The binder covers a patch of Salmolysin, from the Rhizobium/Agrobacterium group, where helices meet an acidic loop and a strand with exposed hydrophobic side chains. The binder is an antibody Fv. All structures here are computed, as is every verdict on whether an edit strengthens, weakens or preserves binding; nothing is measured.

Target: MDSGAYLASQLAKGFARSLQQRAARLGFSPGQFPVLLELWAEDGLTQKQLLARVDIEQATMANTLARMARDGLIDRRPHPSDKRAQLIFLTDKAKGMEDDAIEAAREADLALFQGFKSFERELTLEYIRRLLDNAKKL

Starting design: VH: EVQLQQSGPELVQPGASVKISCKTSGYKLYRQYIHWVKQSHGKSLEWIGGINALLRSASYKQSFKDKATLTVDKSSSTAYMELNSLTSEDSAVYYCATKKFAYWGQGTLVTVSA VL: DILLTQSPAILSVSPGERVSFSCRASQSVYNVLHWFQQRINGSPRLLIEYASKLASGIPSRFSGSGSGTDFTLTINSVESEDIADYYCQQNYDEPLTFGSGTKLEIK

Predicted complex (target, then binder):
């Protein structure tokens, strides 16, 4: 099937499978990784701010944050009466795994590029970025 | 300790472009979110946008989406903001900031004149 | 966009006096409001984060209070080095916004 939508969907599943075992050993799931990447860059964000930076549905974000809290990756701080006003901070566990998690993701990524020359990988990523840029305009 | 050093002042003509640099020192640039802020004529501060250096993913205030382009160069630990199609209304001091605005660059004066 | 209105535009006080700066948000930002000091020709300096938490290295004469839409920065005993512009900033929703500022003058 030469559908871009189909191929992209199958590729996303492949990246997730490649990351899954490594992520599990470190204590996170592939679905949590985009949120971790934003919080490692800047901590203490609201759910609304995370939604602005991670392009997922509000209900999916809420479920992801709840699971991350149960997994000991985040703490929610002040305003317990309004959960959307709560700030989301990384725990020491999540802060401590940053280097290992980024390396695990890099290794998982490289597994899918096995047999590619360096310039081929870079070109593939560039085209994917161009497609993502076009998608943001819709 | 995070320190931000910006490029020097720019005097440019209308219609030109300018690229402001913000060199970071401290922990690695690719683990930082870098904000950019405009301050016109001794006025209040206006957020332009920010960039996650690792993802190379930028967010912009709507009014700046066609004006500013945010990039990073990990090899030199430098973030950049390019302003295009300059007009006199773009004359301002521009700041980079990180760690939720706990650390600021010294500012870059851009003057657009005929 | 969340508008932050600061009043008054200028505060003029004598050394040692207590002074308060007002910031009003156009909608609730809960406690996600920060205060900055900017001296002439200087970069902004973080004073208060999350409405009331004193930032690292900031003298205890500075304090902040408020939540929702109404916020106050207070200097208990103004010193000459406090001559500056003061800004509030909300970090609740993008675009991030700053208030119009209040200039502190010392008589």
């Amino acid at each position: 099937m030469d559908s871009g939508a189909y191929l992209a969907s199958q590729l996303a599943k492949g990246f997730a499978r490649s990351l899954q075992q490594r992520a599990a050993r470190l204590g996170f799931s592939p679905g949590q990784f985009p949120v971790l990447l934003e919080l490692w860059a800047e901590d203490g964000l609201t759910q609304k701010q995370l939604l602005a930076r991670v392009d997922i549905e509000q209900a999916t974000m809420a479920n992801t944050l709840a699971r991350m809290a149960r997994d000991g990756l985040i703490d929610r701080r002040p305003h317990p009466s309004d959960k959307r006003a709560q700030l989301i901070f990384l725990t020491d566990k999540a802060k401590g795994m940053e280097d290992d998690a980024i390396e695990a993701a890099r290794e998982a990524d490289l597994a899918l590029f096995q047999g590619f020359k360096s310039f081929e990988r870079e070109l593939t990523l560039e085209y994917i970025r161009r497609l993502l840029d076009n998608a943001k305009k819709l | 300790e995070v320190q931000l050093q910006q490029s020097g002042p720019e005097l440019v003509q209308p219609g030109a472009s300018v690229k402001i640099s913000c060199k970071t020192s401290g922990y690695k640039l690719y683990r930082q979110y870098i904000h950019w802020v405009k301050q016109s004529h001794g006025k209040s501060l206006e957020w332009i946008g920010g960039i996650n250096a690792l993802l190379r993913s930028a967010s912009y205030k709507q009014s700046f989406k066609d004006k500013a382009t945010l990039t990073v160069d990990k090899s030199s630990s430098t973030a950049y903001m390019e302003l295009n199609s300059l007009t006199s209304e773009d004359s301002a001091v521009y700041y980079c900031a990180t760690k939720k605005f706990a650390y600021w660059g010294q500012g870059t004066l851009v003057t657009v004149s005929a | 966009d969340i508008l932050l209105t600061q009043s008054p535009a200028i505060l003029s006080v004598s050394p040692g006096e207590r002074v308060s700066f007002s910031c009003r948000a156009s909608q609730s930002v809960y406690n996600v409001l920060h205060w900055f000091q900017q001296r002439i020709n200087g970069s902004p300096r973080l004073l208060i984060e999350y409405a009331s938490k004193l930032a690292s290295g900031i003298p205890s004469r500075f304090s902040g209070s408020g939540s929702g839409t109404d916020f106050t920065l207070t200097i208990n005993s103004v010193e000459s080095e406090d001559i500056a512009d003061y800004y509030c900033q909300q970090n609740y929703d993008e675009p991030l916004t700053f208030g119009s500022g209040t200039k502190l003058e010392i008589k």

Heavy- and light-chain residues carry the prefixes H: and L:, and target residues carry none. Numbering runs sequentially along each chain and follows no antibody scheme. At the start, the heavy chain covers L37 to D43 and reaches D99 and I102, while the light chain lies over T46, K48, A85 and L87. Each round edits the reference, the best design so far, and is judged against it.

Round 1. Provided H:S57Q/L:V32L is present, the binder's hold is predicted to loosen sharply. In the reference, H:S57 grazes K136 and L:V32 rests against L87. The variant cannot be placed reliably on the target, so its contacts are unknown. Both side chains grow, which makes crowding a possible cause at either site.

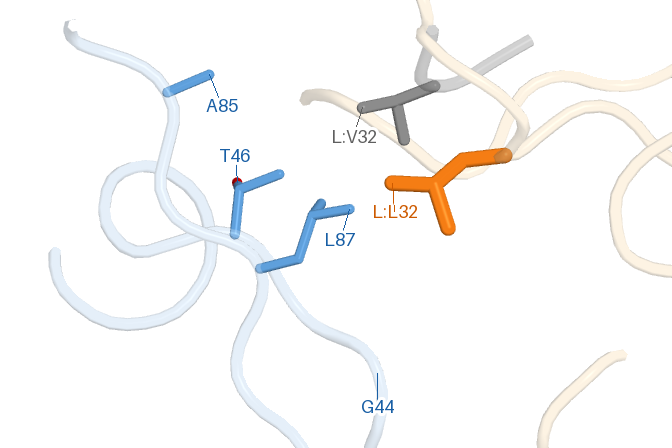
L:V32L near G44, T46, A85 and L87, with the old side chain gray, the new one orange and target residues blue. In every panel, a dashed line is a polar contact in that particular model; the text follows the consensus of the predictions, so the two can differ.

Round 2. With H:L55Y/L:L96P installed, the design is expected to be an inferior binder. H:L55 normally makes a hydrophobic contact with L37, and L:L96 just reaches Q49. No dependable pose emerges. Tyrosine may be too bulky for the L37 site, or proline may distort CDR-L3.

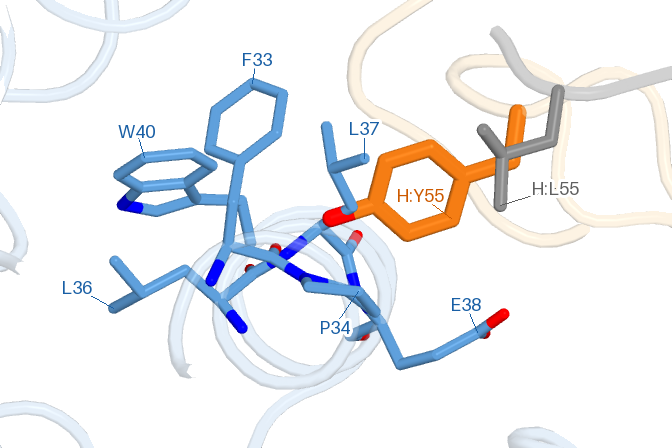
H:L55Y laid onto the reference pose, near F33, P34, L37 and E38.

Round 3. For the H:L55F/H:R56D variant, predicted binding deteriorates greatly. H:R56 sits close to the similarly charged R129, so an acid looks attractive there, yet the binding pose becomes uncertain. A ring replacing the leucine against L37 may fit poorly, as suspected in round 2, but the charge reversal could also be responsible.

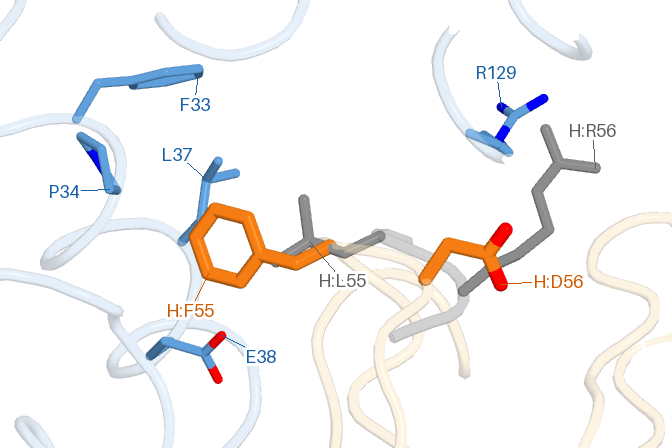
H:L55F/H:R56D laid onto the reference pose, near F33, L37, E38 and R129.

Round 4. Provided L:A55K/L:Y92D is present, the modelled hold tightens, and this variant becomes the reference. L:Y92 lies against T46 and A85, whereas L:D92 makes a backbone hydrogen bond to T46 and takes over the K48 salt bridge from L:D93. L:Y50 also gains a hydrogen bond to the G44 backbone. An acid beside K48 plausibly helps, but L:A55K, with no lasting target contact before or after, may contribute indirectly.

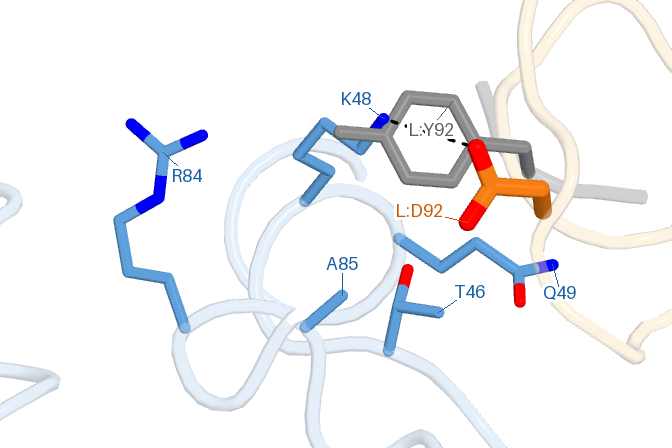
L:Y92D beside T46, K48, Q49 and A85.

Round 5. With H:Q32L/H:R56W installed, the design is predicted to be a weaker binder. Leucine only brushes A41, as the glutamine does. Tryptophan removes the like-charge pairing with R129, but also gives up the arginine's packing there and finds no stable partner. The backbone hydrogen bond between H:Y33 and A41 and the contact of H:R31 with I102 disappear too, suggesting that CDR-H1 sits less well.

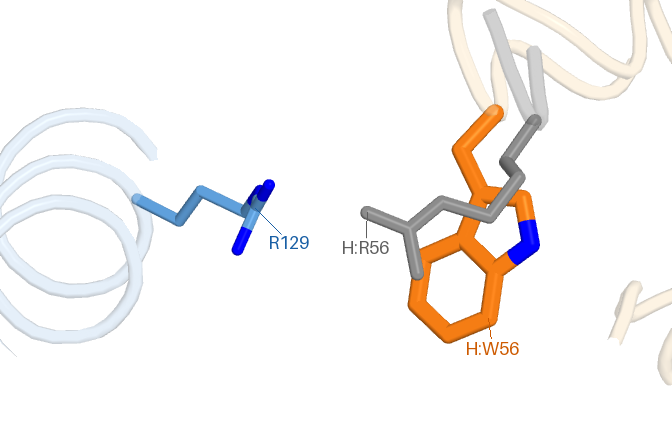
H:R56W beside R129.

Round 6. For the H:Y33D/L:N31T/L:N91Q variant, computed binding falls steeply. In the reference, H:Y33 lies against A41, E42 and R53, while L:N31 hydrogen-bonds with H79 and L:N91 with Q49. The variant has no trustworthy pose. Trading a broad ring for an acid next to E42 is a likely cost, though the light-chain edits cannot be cleared.

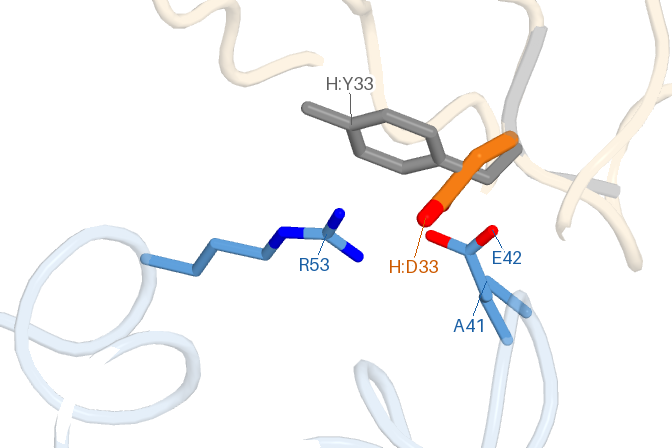
H:Y33D laid onto the reference pose, near A41, E42 and R53.

Round 7. Provided H:K99R/L:D92N is present, the hold is expected to loosen severely. H:K99 fits against A41 and E42, where arginine keeps the charge but needs more room. Neutral asparagine cannot reproduce the salt bridge from L:D92 to K48. Either could matter, and the modelled complex is too uncertain to separate them.

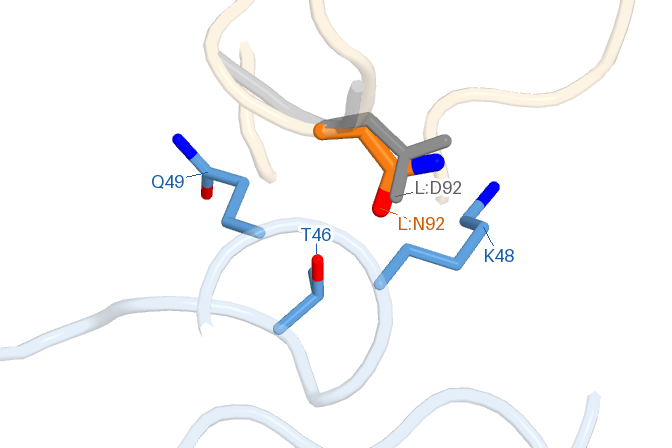
L:D92N laid onto the reference pose, near T46, K48 and Q49.

Round 8. With L:D92Y/L:D93E installed, the design is predicted to be a roughly equivalent binder, and the reference stays. The restored tyrosine keeps the backbone hydrogen bond to T46 and leans on T46 and K48, while L:E93 picks up the salt bridge. K48 therefore seems able to accept its acidic partner from either position.

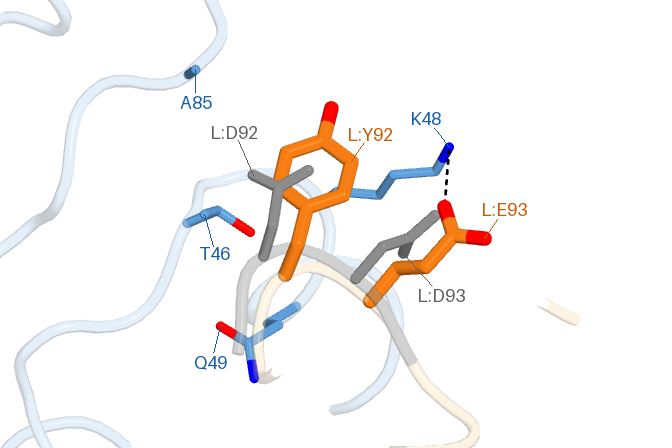
L:D92Y/L:D93E beside T46, K48, Q49 and A85.

Round 9. For the L:Y30I/L:V32A variant, predicted binding improves, and both edits carry forward. L:Y30 contacts H79, D82 and A85; isoleucine keeps H79 and A85 but exchanges D82 for L87. Meanwhile L:A32 largely withdraws from L87, and L:N91 gains a hydrogen bond to the G44 backbone. The edits may cooperate, with the smaller alanine leaving room for a branched hydrophobic side chain to reach the strand.

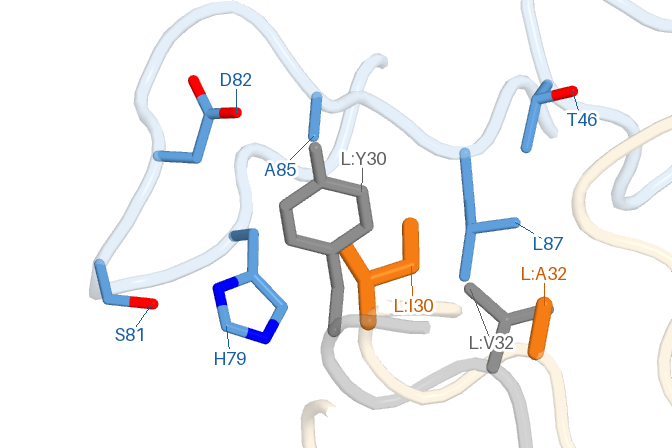
L:Y30I/L:V32A beside H79, D82, A85 and L87.

Round 10. Provided H:Y30F/H:Q32K/H:A53P is present, the computed hold tightens, giving a new reference. Where H:Q32 only skims A41, lysine settles against it and hydrogen-bonds to the W40 backbone. Nearby, H:K100 replaces H:K99 against E42 but loses its backbone hydrogen bond there. The lysine at H:32 is the most visible explanation, since an amine suits backbone carbonyls near a helix end. H:F30 and H:P53, like their predecessors, make no persistent target contact, but could help by shaping their loops.

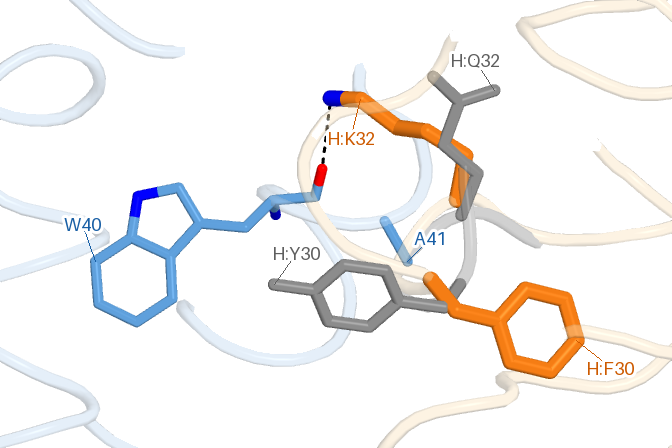
H:Q32K/H:Y30F shown with W40 and A41.

Round 11. With H:R31S/L:Y50F installed, the design is expected to be a poorer binder. H:R31 forms salt bridges with E98 and D99 and lies along I102. Serine loses these, and a new bridge from H:K28 to D99 apparently does not compensate. L:F50 keeps the ring contacts with G44, L87 and F89 but lacks the hydroxyl for bonding to the G44 backbone. Each edit removes polar contacts, so both may share the cost.

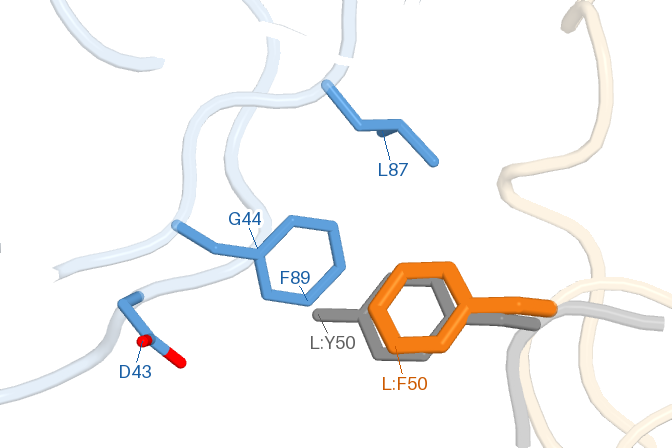
L:Y50F beside D43, G44, L87 and F89.

Round 12. For the H:R56Y/L:I30S variant, modelled binding deteriorates sharply. Tyrosine loses the contact with R129, as tryptophan does in round 5. Serine still touches H79 but gives up the backbone hydrogen bond that L:I30 makes there in the current reference, along with the packing against A85 and L87. A small polar side chain probably leaves this hydrophobic patch poorly covered.

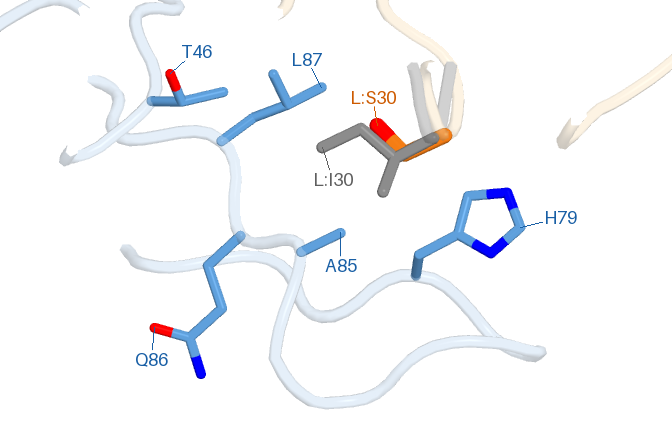
L:I30S beside H79, A85 and L87.

Round 13. Provided H:L55A/L:D93P is present, the hold is predicted to loosen greatly. Alanine scarcely reaches L37, and proline keeps little of the aspartate's contact with K48. L:I30 also leaves L87 and L:Y50 leaves G44, and new bonds elsewhere, including H:S57 to E38, do not rescue the variant. Lost hydrophobic contact and a constrained CDR-L3 are both plausible causes.

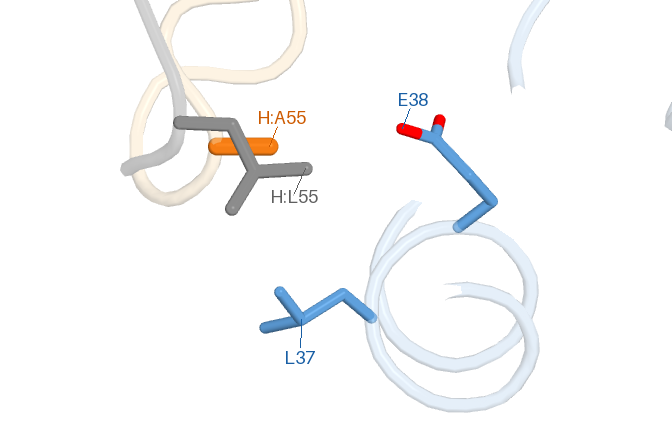
H:L55A beside L37 and E38.

Round 14. With H:K32R/L:I30F/L:D93Y installed, the design is computed to be an inferior binder. Arginine keeps the W40 hydrogen bond and adds a salt bridge to E98, but no longer rests on A41. Phenylalanine contacts H79 and P80, leaving A85 and L87. L:Y93 stays against K48, while its neighbours L:D92 and L:E94 lose packing. The lost close fit seems to outweigh the added charge pairing.

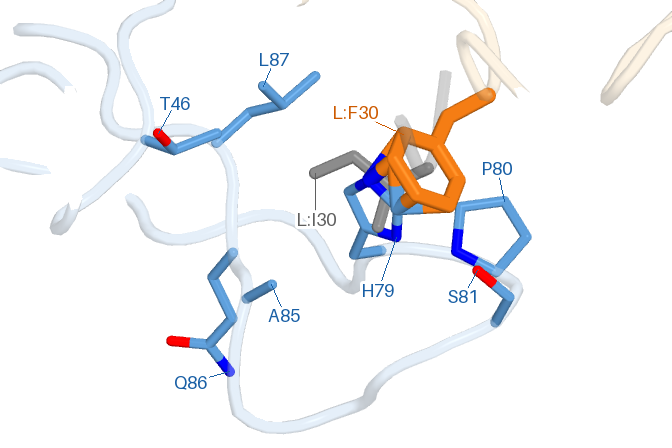
L:I30F beside H79, P80, A85 and L87.

Round 15. For the H:N52Y/H:L55T variant, predicted binding drops steeply. H:N52 hydrogen-bonds to the L37 backbone and to E38. Tyrosine keeps the former bond and adds packing against L37 and A41, but loses the bond to E38. Threonine makes only glancing contact with L37, where leucine sits snugly. The new ring appears to be a poor substitute for a small polar residue and a leucine working side by side.

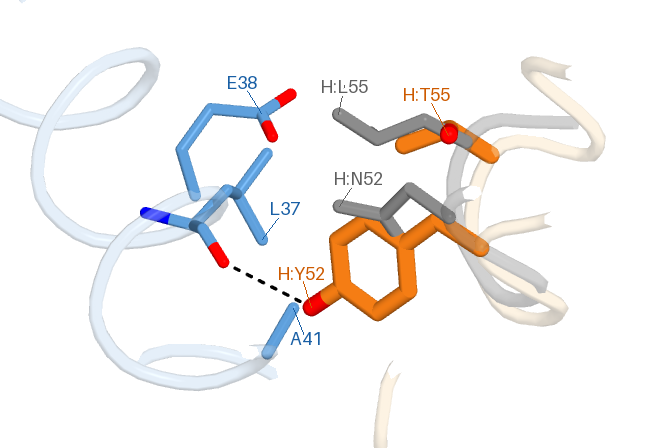
H:N52Y/H:L55T beside L37, E38 and A41.

Round 16. Provided H:H35R/H:R56D is present, the hold is expected to loosen drastically. Arginine turns the hydrogen bond from H:H35 to E42 into a salt bridge, but brings positive charge close to R53. H:D56 forms no lasting contact, even with R129. The pose shifts, and H:Y33 loses its packing against E42 and H:K100 its salt bridge with D43. The longer arginine may be disrupting the network around the acidic loop, although its effect is not isolated.

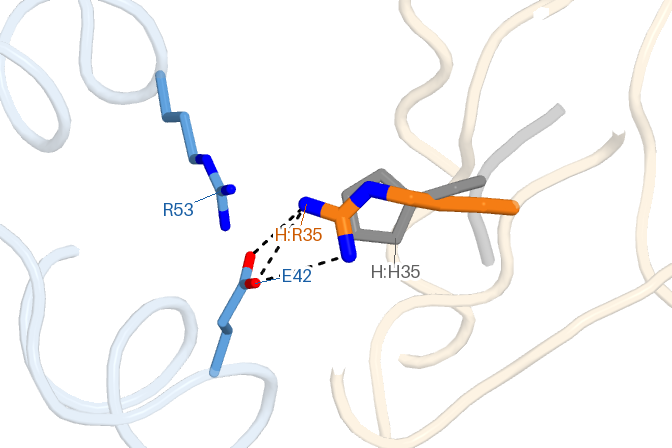
H:H35R beside E42 and R53.

The best design overall is the reference from round 10, which is predicted to bind far better than the start. It carries H:Y30F/H:Q32K/H:A53P and L:Y30I/L:V32A/L:A55K/L:Y92D.

Final design: VH: EVQLQQSGPELVQPGASVKISCKTSGYKLFRKYIHWVKQSHGKSLEWIGGINPLLRSASYKQSFKDKATLTVDKSSSTAYMELNSLTSEDSAVYYCATKKFAYWGQGTLVTVSA VL: DILLTQSPAILSVSPGERVSFSCRASQSVINALHWFQQRINGSPRLLIEYASKLKSGIPSRFSGSGSGTDFTLTINSVESEDIADYYCQQNDDEPLTFGSGTKLEIK

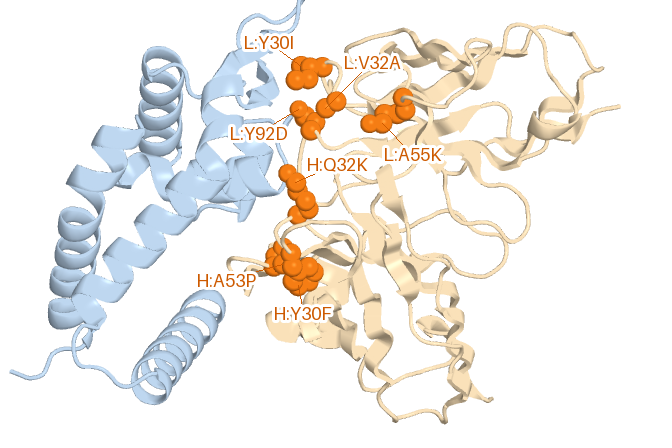
The whole final complex, with the target pale blue, the binder pale orange and side chains that differ from the start as orange spheres.

Because edits always come in groups here, preferences at single positions are inferences. On the heavy chain, the predictions favor positive side chains facing the target's acids and backbone: H:R31 at E98 and D99, H:K100 at D43, and H:K32 at W40. They favor an aromatic H:Y33 across A41, E42 and R53, with compact hydrogen-bonding residues at H:35 and H:52 for E42 and E38. Leucines at H:54 and H:55 cover I102 and L37.

On the light chain, they favor a branched aliphatic L:I30 over A85 and L87, paired with a small L:A32, and a tyrosine at L:50 that both covers the strand and bonds to G44. Acids meet the target's basic residues, with L:D92, or alternatively L:E93, at K48 and L:E94 at R53.

The predictions disfavor variants with aromatic or shorter residues at H:55, serine or phenylalanine at L:30, added prolines in CDR-L3, or an acid or aromatic in place of H:R56, despite its nearness to R129. They also disfavor gaining a salt bridge at the expense of close packing around L37, A41, E42 and L87.